Side-chain changes in a minibinder against a family 2 glycosyl transferase

The binder covered a largely nonpolar surface on a family 2 glycosyl transferase from Actinomycetes, where helices rich in alanine, valine and leucine were bordered by loops. The binder itself was a chain of 66 residues with three helices.

Target sequence: MWVDVVTAVHAEYAGYLPAAWESLHRQRHPHWTWRVQVDGPPGEVLDALAACGAADDGRVRIAAHGTEEGPAVTRNIALGSCTAPLVQNLDADDELEPGALAALSGALATHTHAGYAVGHARDLHADGTLRTAPLAVPAGPLARGALAVAWASALPDRTLPPVHPAGVMWRRNLLLTVGGWAALRGVEDTATLIAGSALATGILLDVPTLRYRRHDAQRSRRNSNFSGGGLSICLFGSAPPCSRPDLPGKSGTESFTPTSGSTTSFSPRHAHRPPSSPVPGRPG

Starting binder sequence: MYAFAKRVYDVAEGDPSNEVYQEAVLVFAYAVSVIFRFAEDEEEKRASEELLEKMLDFLERVERAR

Co-folded model of the target and the binder:
């Protein structure tokens, strides 16, 4: 089964892309397209992908939308270009474990009724060491709502969802049904996982599939957002579609439209930085 | 999903300054907002809508208190 691997990236994270690329390039499962969507100016990302050789692989698709919209909007712009039956999230600063795509896609091929698959996440520390925590729920089939049950039952003792949302492989149709990644700051992947896992069964694999990069405590605090933006999205952005599937509104299909800027695609073989890259003129 | 979202909301109302609970309410409010659109039982849909309103009110109160 083909996999669209989606990576949202800002120039600040461009330096991690060679490791993310190597983790993807080494996958035994060859049937993937890497959709790198740049949130803001693309130059540093293009340079990093050229330098590590990713720009020379015909399976790599690089695009930019010119304005800084955040990870959810950026992932959803990339999702709008996805055509594969499966979508794998890969954050720019994370790595796929060896054999991750084969294990996750194989699980979904075997469990045709499951809507998503996820494995262990290991913490990747700055010195290269990997730490594994025990699974928070039993491996195997996940009933609809099982992740929500596990998290709600563990509060306040467990502060994170029972699986790492950054490592989920989705059936594309389920992810579109949810409306893509939630337009929230700081919890977009968690919210999407909880919503999607309530609509479909899933598979938890008892193997490592994600290396989640641990940043220093200062960076973690800057990336944490428990306020403001999320509530605004819930009131206006994330509660839009009417409940009927046949009536267009603020449905997930309409929310894939980028902000009023344009998306610029770059050929992997021509990842040279021209003197003036075509970047959308005005943010919407 | 309703029963678990309600449990999260009830727990958070008991300790509304807890940032873990605040985040959980935000996540479950989003999840309820997605899921109730697929509910075919009108009673379930009404209950979910009512819970969502309470959760959004909670989040608004949290925001004002910051």
């Amino acid at each position: 089964m083909w996999v669209d691997v989606v990576t949202a990236v800002h120039a600040e994270y461009a330096g991690y892309l060679p490791a993310a690329w190597e983790s993807l390039h080494r996958q035994r499962h060859p049937h993937w397209t890497w959709r790198v969507q740049v949130d803001g100016p693309p130059g540093e990302v293009l340079d990093a992908l050229a330098a590590c050789g990713a720009a020379d692989d015909g399976r790599v698709r690089i695009a930019a939308h010119g304005t800084e919209e955040g990870p959810a909007v950026t992932r959803n712009i990339a999702l709008g270009s996805c055509t594969a039956p499966l979508v794998q999230n890969l954050d720019a600063d994370d790595e796929l474990e060896p054999g991750a795509l084969a294990a996750l896609s194989g699980a979904l091929a075997t469990h045709t009724h499951a809507g998503y698959a996820v494995g262990h996440a290991r913490d990747l520390h700055a010195d290269g060491t990997l730490r594994t925590a025990p699974l928070a729920v039993p491996a195997g089939p996940l009933a609809r709502g099982a992740l929500a049950v596990a998290w709600a039952s563990a509060l306040p003792d467990r502060t994170l969802p029972p699986v790492h949302p950054a490592g989920v492989m989705w059936r594309r149709n389920l992810l579109l049904t949810v409306g893509g990644w939630a337009a929230l700051r700081g919890v977009e992947d968690t919210a999407t996982l909880i919503a999607g896992s309530a609509l479909a069964t899933g598979i938890l694999l008892d193997v490592p599939t994600l290396r989640y990069r641990r940043h220093d405590a200062q960076r973690s605090r800057r990336n944490s957002n428990f306020s403001g933006g999320g509530l605004s999205i819930c009131l206006f952005g994330s509660a839009p579609p009417c409940s009927r599937p046949d009536l267009p509104g603020k449905s997930g299909t309409e929310s894939f439209t980028p902000t009023s800027g344009s998306t610029t695609s770059f050929s992997p073989r021509h990842a040279h930085r021209p003197p003036s890259s075509p970047v959308p003129g005005r943010p919407g | 999903m309703y029963a678990f979202a309600k449990r999260v909301y009830d727990v958070a109302e008991g300790d509304p300054s807890n940032e873990v609970y605040q985040e959980a309410v935000l996540v479950f409010a989003y999840a309820v907002s997605v899921i109730f659109r697929f509910a075919e039982d009108e009673e379930e849909k009404r209950a979910s809508e009512e819970l969502l309103e309470k959760m959004l009110d909670f989040l608004e109160r949290v925001e004002r208190a910051r």

Nothing was measured in a laboratory: all structures and outcomes were computed.

In the starting design, the binder's second helix lay across target residues including W151, V187, A191, I194 and A195. Its first helix reached target V149, and its third reached target L231. Each candidate carried one mutation, made in the running best, which at first was the starting design.

Candidate 1. The E63->R variant was predicted to bind the target about as well as the starting design. Glutamate at this site in the third helix had rested against target L231, whereas arginine only grazed target F226. Reversing the charge made little difference, which suggested that the glutamate contributed little. The mutation was not kept.

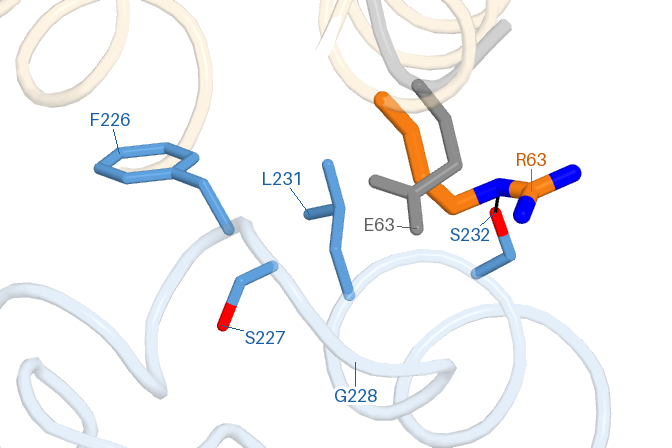
E63->R near target F226 and L231, with the old side chain in gray, the new one in orange and target residues in blue. The close-ups each come from a single predicted structure, whose polar contacts are dashed; only those that persist from model to model count as bonds in the text.

Candidate 2. Under Y30->E, predicted binding was severely impaired. The tyrosine, midway along the second helix, had lain against target A182, L184, A191 and A195. Glutamate retained only A191 of these and picked up target L235, while binder A31 lost its contact with target A195. The likely cost lay in removing a broad ring from a nonpolar patch and putting a charge in its place.

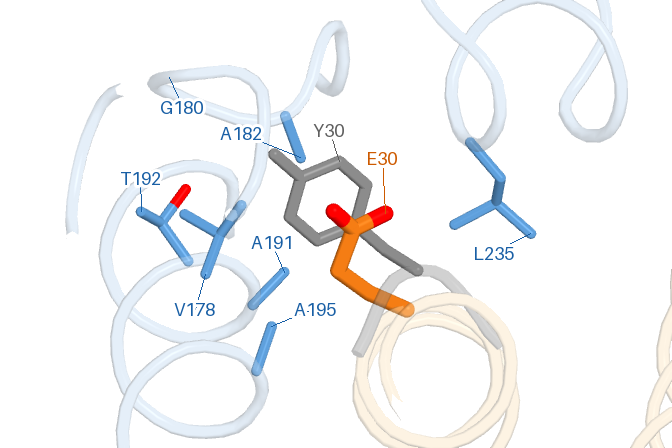
Y30->E among target A182, A191, A195 and L235.

Candidate 3. The R37->N variant was expected to bind on par with the running best. Neither side chain at this second-helix position made a lasting contact with the target. The binder shifted, bringing its L26 against target L231 and parting its Y21 from target L155, with no evident net effect. Arginine stayed.

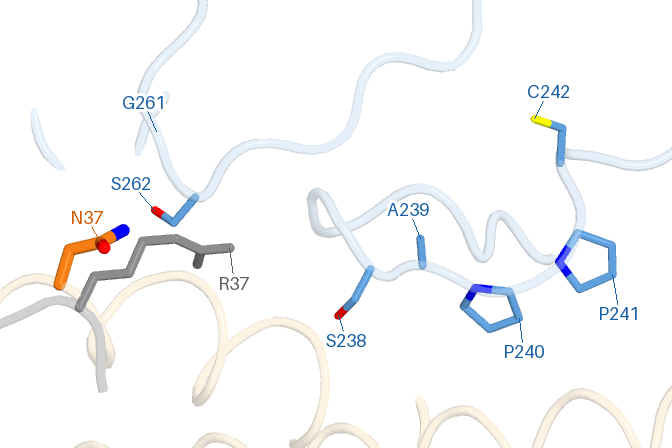
R37->N with target S238, A239, P240, P241 and C242.

Candidate 4. With R37->Y in place, the target was engaged far worse in the prediction than by the running best. Tyrosine also found no stable partner, but the binder moved, and its Y30 left target L184 and formed a hydrogen bond to the backbone of target V178. The bulky ring may have disturbed the seating of the helix indirectly, although the contacts did not clearly explain so large a loss.

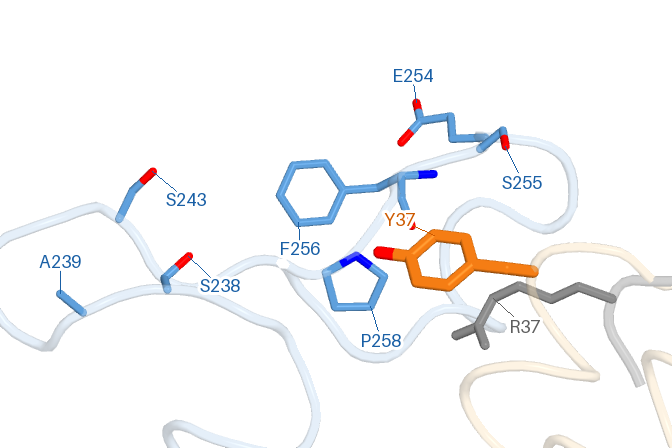
R37->Y with target S238, A239, S243 and F256.

Candidate 5. The F36->I variant was predicted to bind the target better. Neither phenylalanine nor isoleucine at this second-helix site touched the target consistently. Elsewhere, binder L26 gained target L231, while binder Y21, Y30 and I35 lost target L155, L184 and L199, respectively. These changes did not account for the gain; perhaps the smaller side chain suited the binder's own packing. This candidate became the running best.

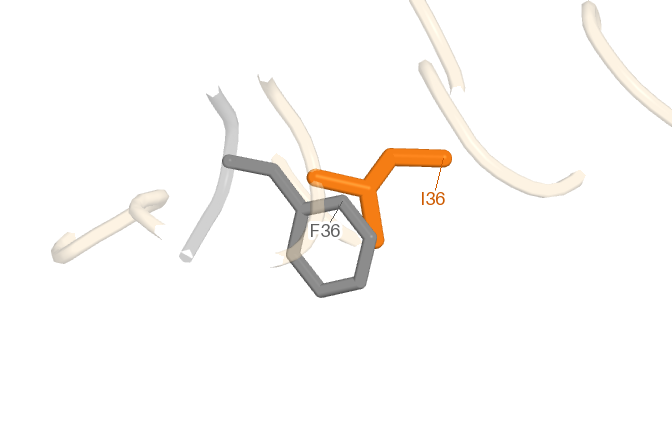
F36->I, with no target residue near enough to be drawn.

Candidate 6. Under F28->Q, modelled binding was greatly weakened. In the running best, this second-helix phenylalanine had nestled against target A148, W151 and A152. Glutamine reached only W151, and a new contact between binder A24 and that tryptophan did not compensate. A flexible, polar amide was probably a poor substitute for a flat ring beside alanines and an indole.

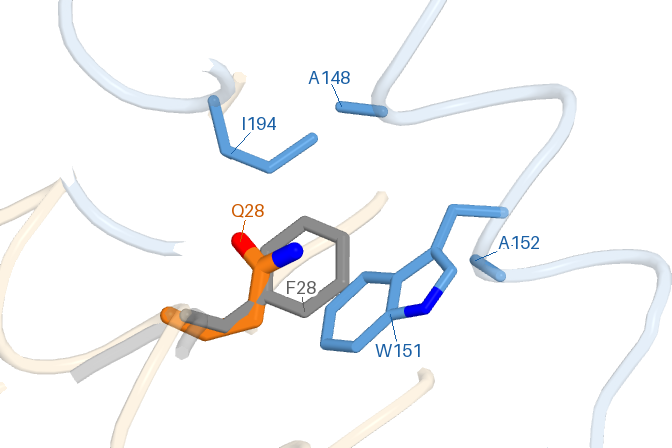
F28->Q beside target A148, W151, A152 and I194.

Candidate 7. The Y30->I variant was expected to show much weaker binding than the running best, in which the tyrosine touched target A182, A191, A195 and L235. Isoleucine held A182 and A191 and added target L184, but lost A195 and L235. Since both a charged and a nonpolar replacement fared badly, the site appeared to need the reach and shape of tyrosine, and hydrophobicity alone was not enough.

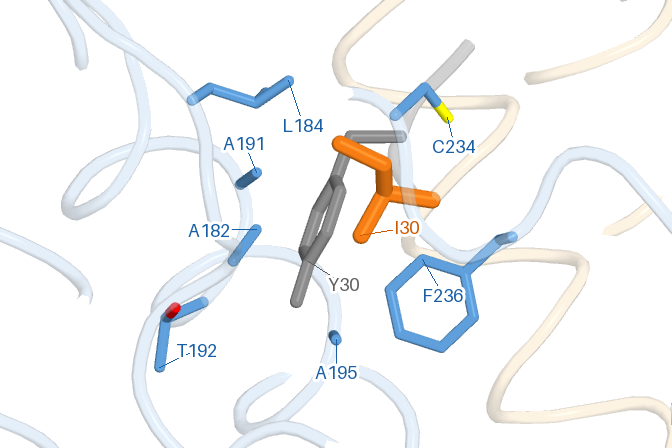
Y30->I among target A182, L184, A191 and A195.

Candidate 8. With E19->L in place, the target was predicted to be engaged about as well as by the running best. Glutamate, early in the second helix, had no persistent contact, and leucine merely brushed target F226 as the binder shifted. So glancing a contact presumably buried little nonpolar surface. Glutamate was retained.

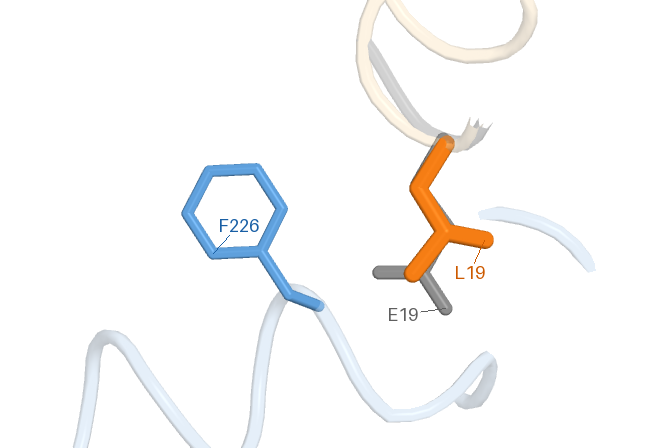
E19->L near target F226, with the old binder laid onto the new pose.

Candidate 9. The V20->K variant bound the target better, according to the prediction. Valine, also early in the second helix, had touched target P156 and T159, and lysine kept only T159. The new contacts arose in the first helix, where binder R7 formed hydrogen bonds to the backbone of target A152 and L155, and binder V8 met L155. The benefit may therefore have been indirect, with a flexible lysine letting that helix settle against the target. This candidate, which also carried F36->I, became the running best.

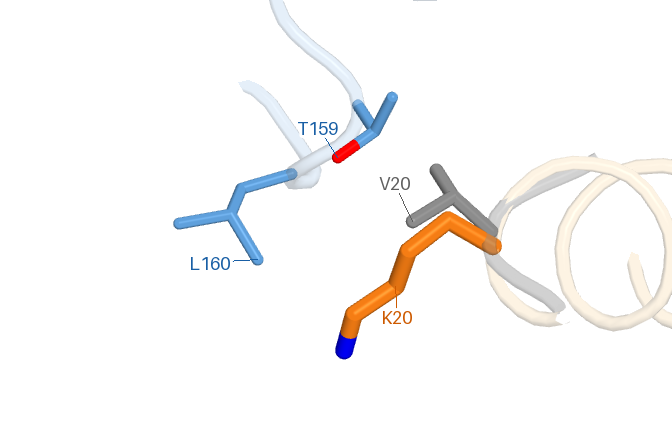
V20->K near target T159 and L160, with the old binder laid onto the new pose.

Candidate 10. Under V8->I, computed binding was impaired. Isoleucine in the first helix touched the same target residues as valine had, A152 and L155, but the binder changed position. The unchanged partners offered no explanation, though an extra carbon may have been too much for a close fit.

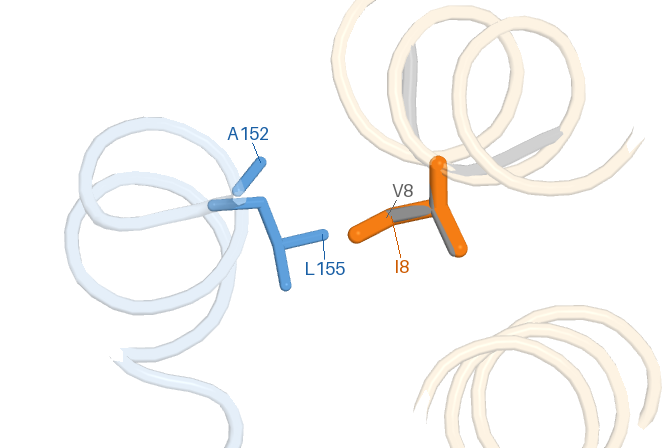
V8->I beside target A152 and L155, with the old binder laid onto the new pose.

Candidate 11. The I35->Y variant was expected to bind about as strongly as the running best. Isoleucine in the second helix had sat against target A198, whereas tyrosine only skimmed target A198 and L199. Binder M1 gained a contact with A198, possibly offsetting the looser fit. The ring brought no advantage and was not carried forward.

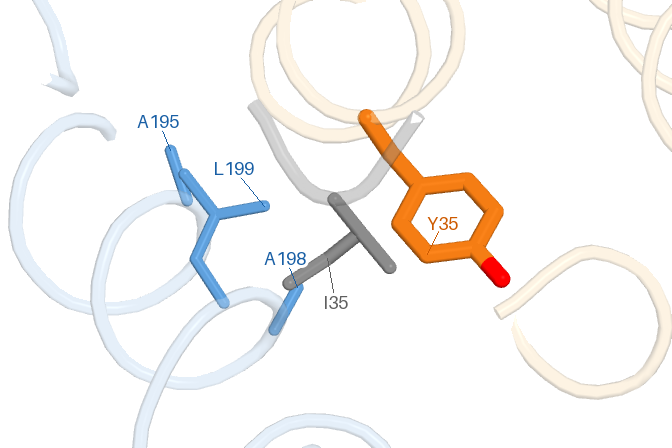
I35->Y beside target A195, A198 and L199.

Candidate 12. With F38->V in place, modelled engagement of the target was poorer than with the running best. Phenylalanine, late in the second helix, had spanned target T177 and L199, but valine reached only L199. The shorter side chain probably covered too little surface, even though binder M1 now touched target A198 and binder R37 formed a hydrogen bond to the backbone of target V178.

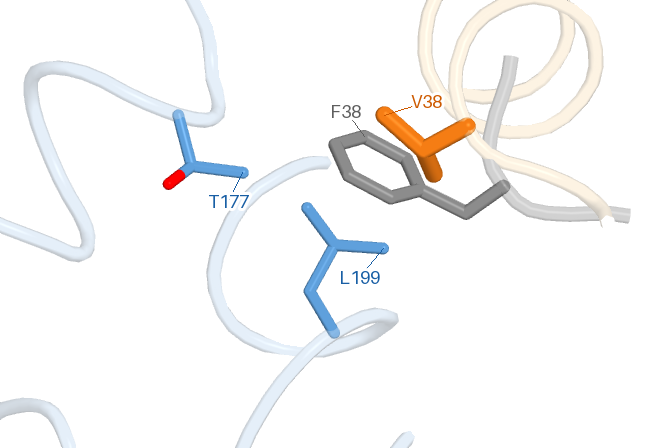
F38->V beside target T177 and L199, with the old binder laid onto the new pose.

Candidate 13. The R37->K variant was predicted to bind the target about equally well. Arginine had no regular partner, and lysine made only fleeting contact with target R244 and P245. The exchange preserved a long, positively charged side chain, which was consistent with its small effect. The running best was unchanged.

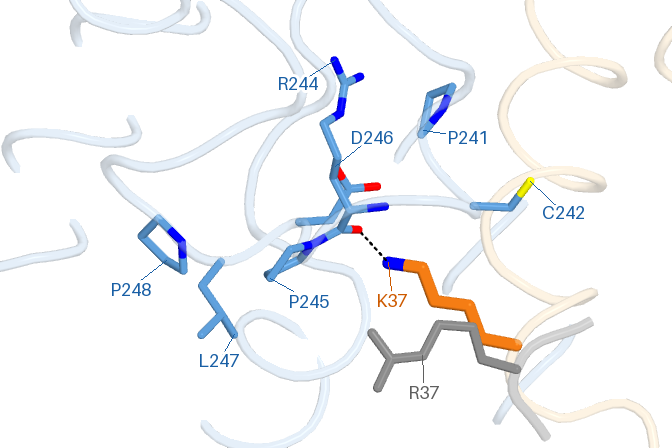
R37->K near target R244, P245 and D246.

Candidate 14. Under E63->Q, predicted binding was preserved. Glutamate had lain against target I233 in the running best; with glutamine, the binder shifted and that contact disappeared. As with arginine earlier, the result implied that a negative charge here was dispensable. The mutation was not adopted.

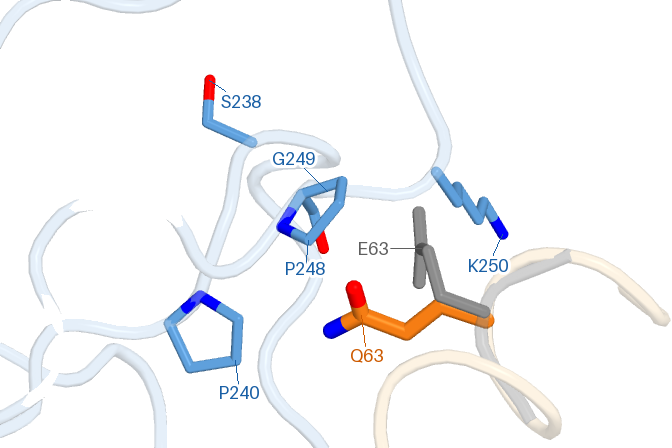
E63->Q with target S238, P240, P248 and K250, the old binder laid onto the new pose.

The best design of the series was candidate 9, which combined F36->I and V20->K and was predicted to bind far better than the starting design.

Final binder sequence: MYAFAKRVYDVAEGDPSNEKYQEAVLVFAYAVSVIIRFAEDEEEKRASEELLEKMLDFLERVERAR

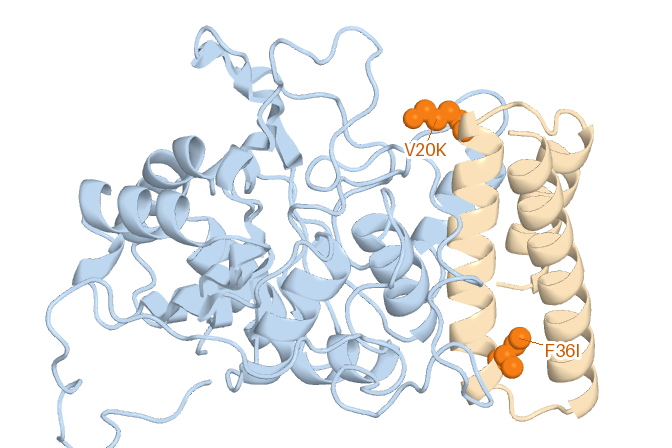
The whole final complex, with the target in pale blue, the binder in pale orange and the side chains from F36->I and V20->K as orange spheres.

Overall, the predictions favored a binder that presented a nonpolar second helix with aromatic side chains at three sites: F28 against target A148 and W151, Y30 against target A182, L184, A191 and A195, and F38 against target T177 and L199. Binder L26, V27, A31 and V34 filled out this face but were not varied. In the first helix, valine was preferred to isoleucine at position 8, next to the hydrogen bonds from binder R7 to the target backbone. Lysine at binder position 20 and isoleucine at 36 were also favored, apparently for indirect reasons.

Binder positions 19, 35 and 63 tolerated the replacements tried, and position 37 accepted asparagine or lysine. The predictions argued against replacing the three interface rings with smaller or more polar side chains, adding bulk at position 8, or placing tyrosine at position 37.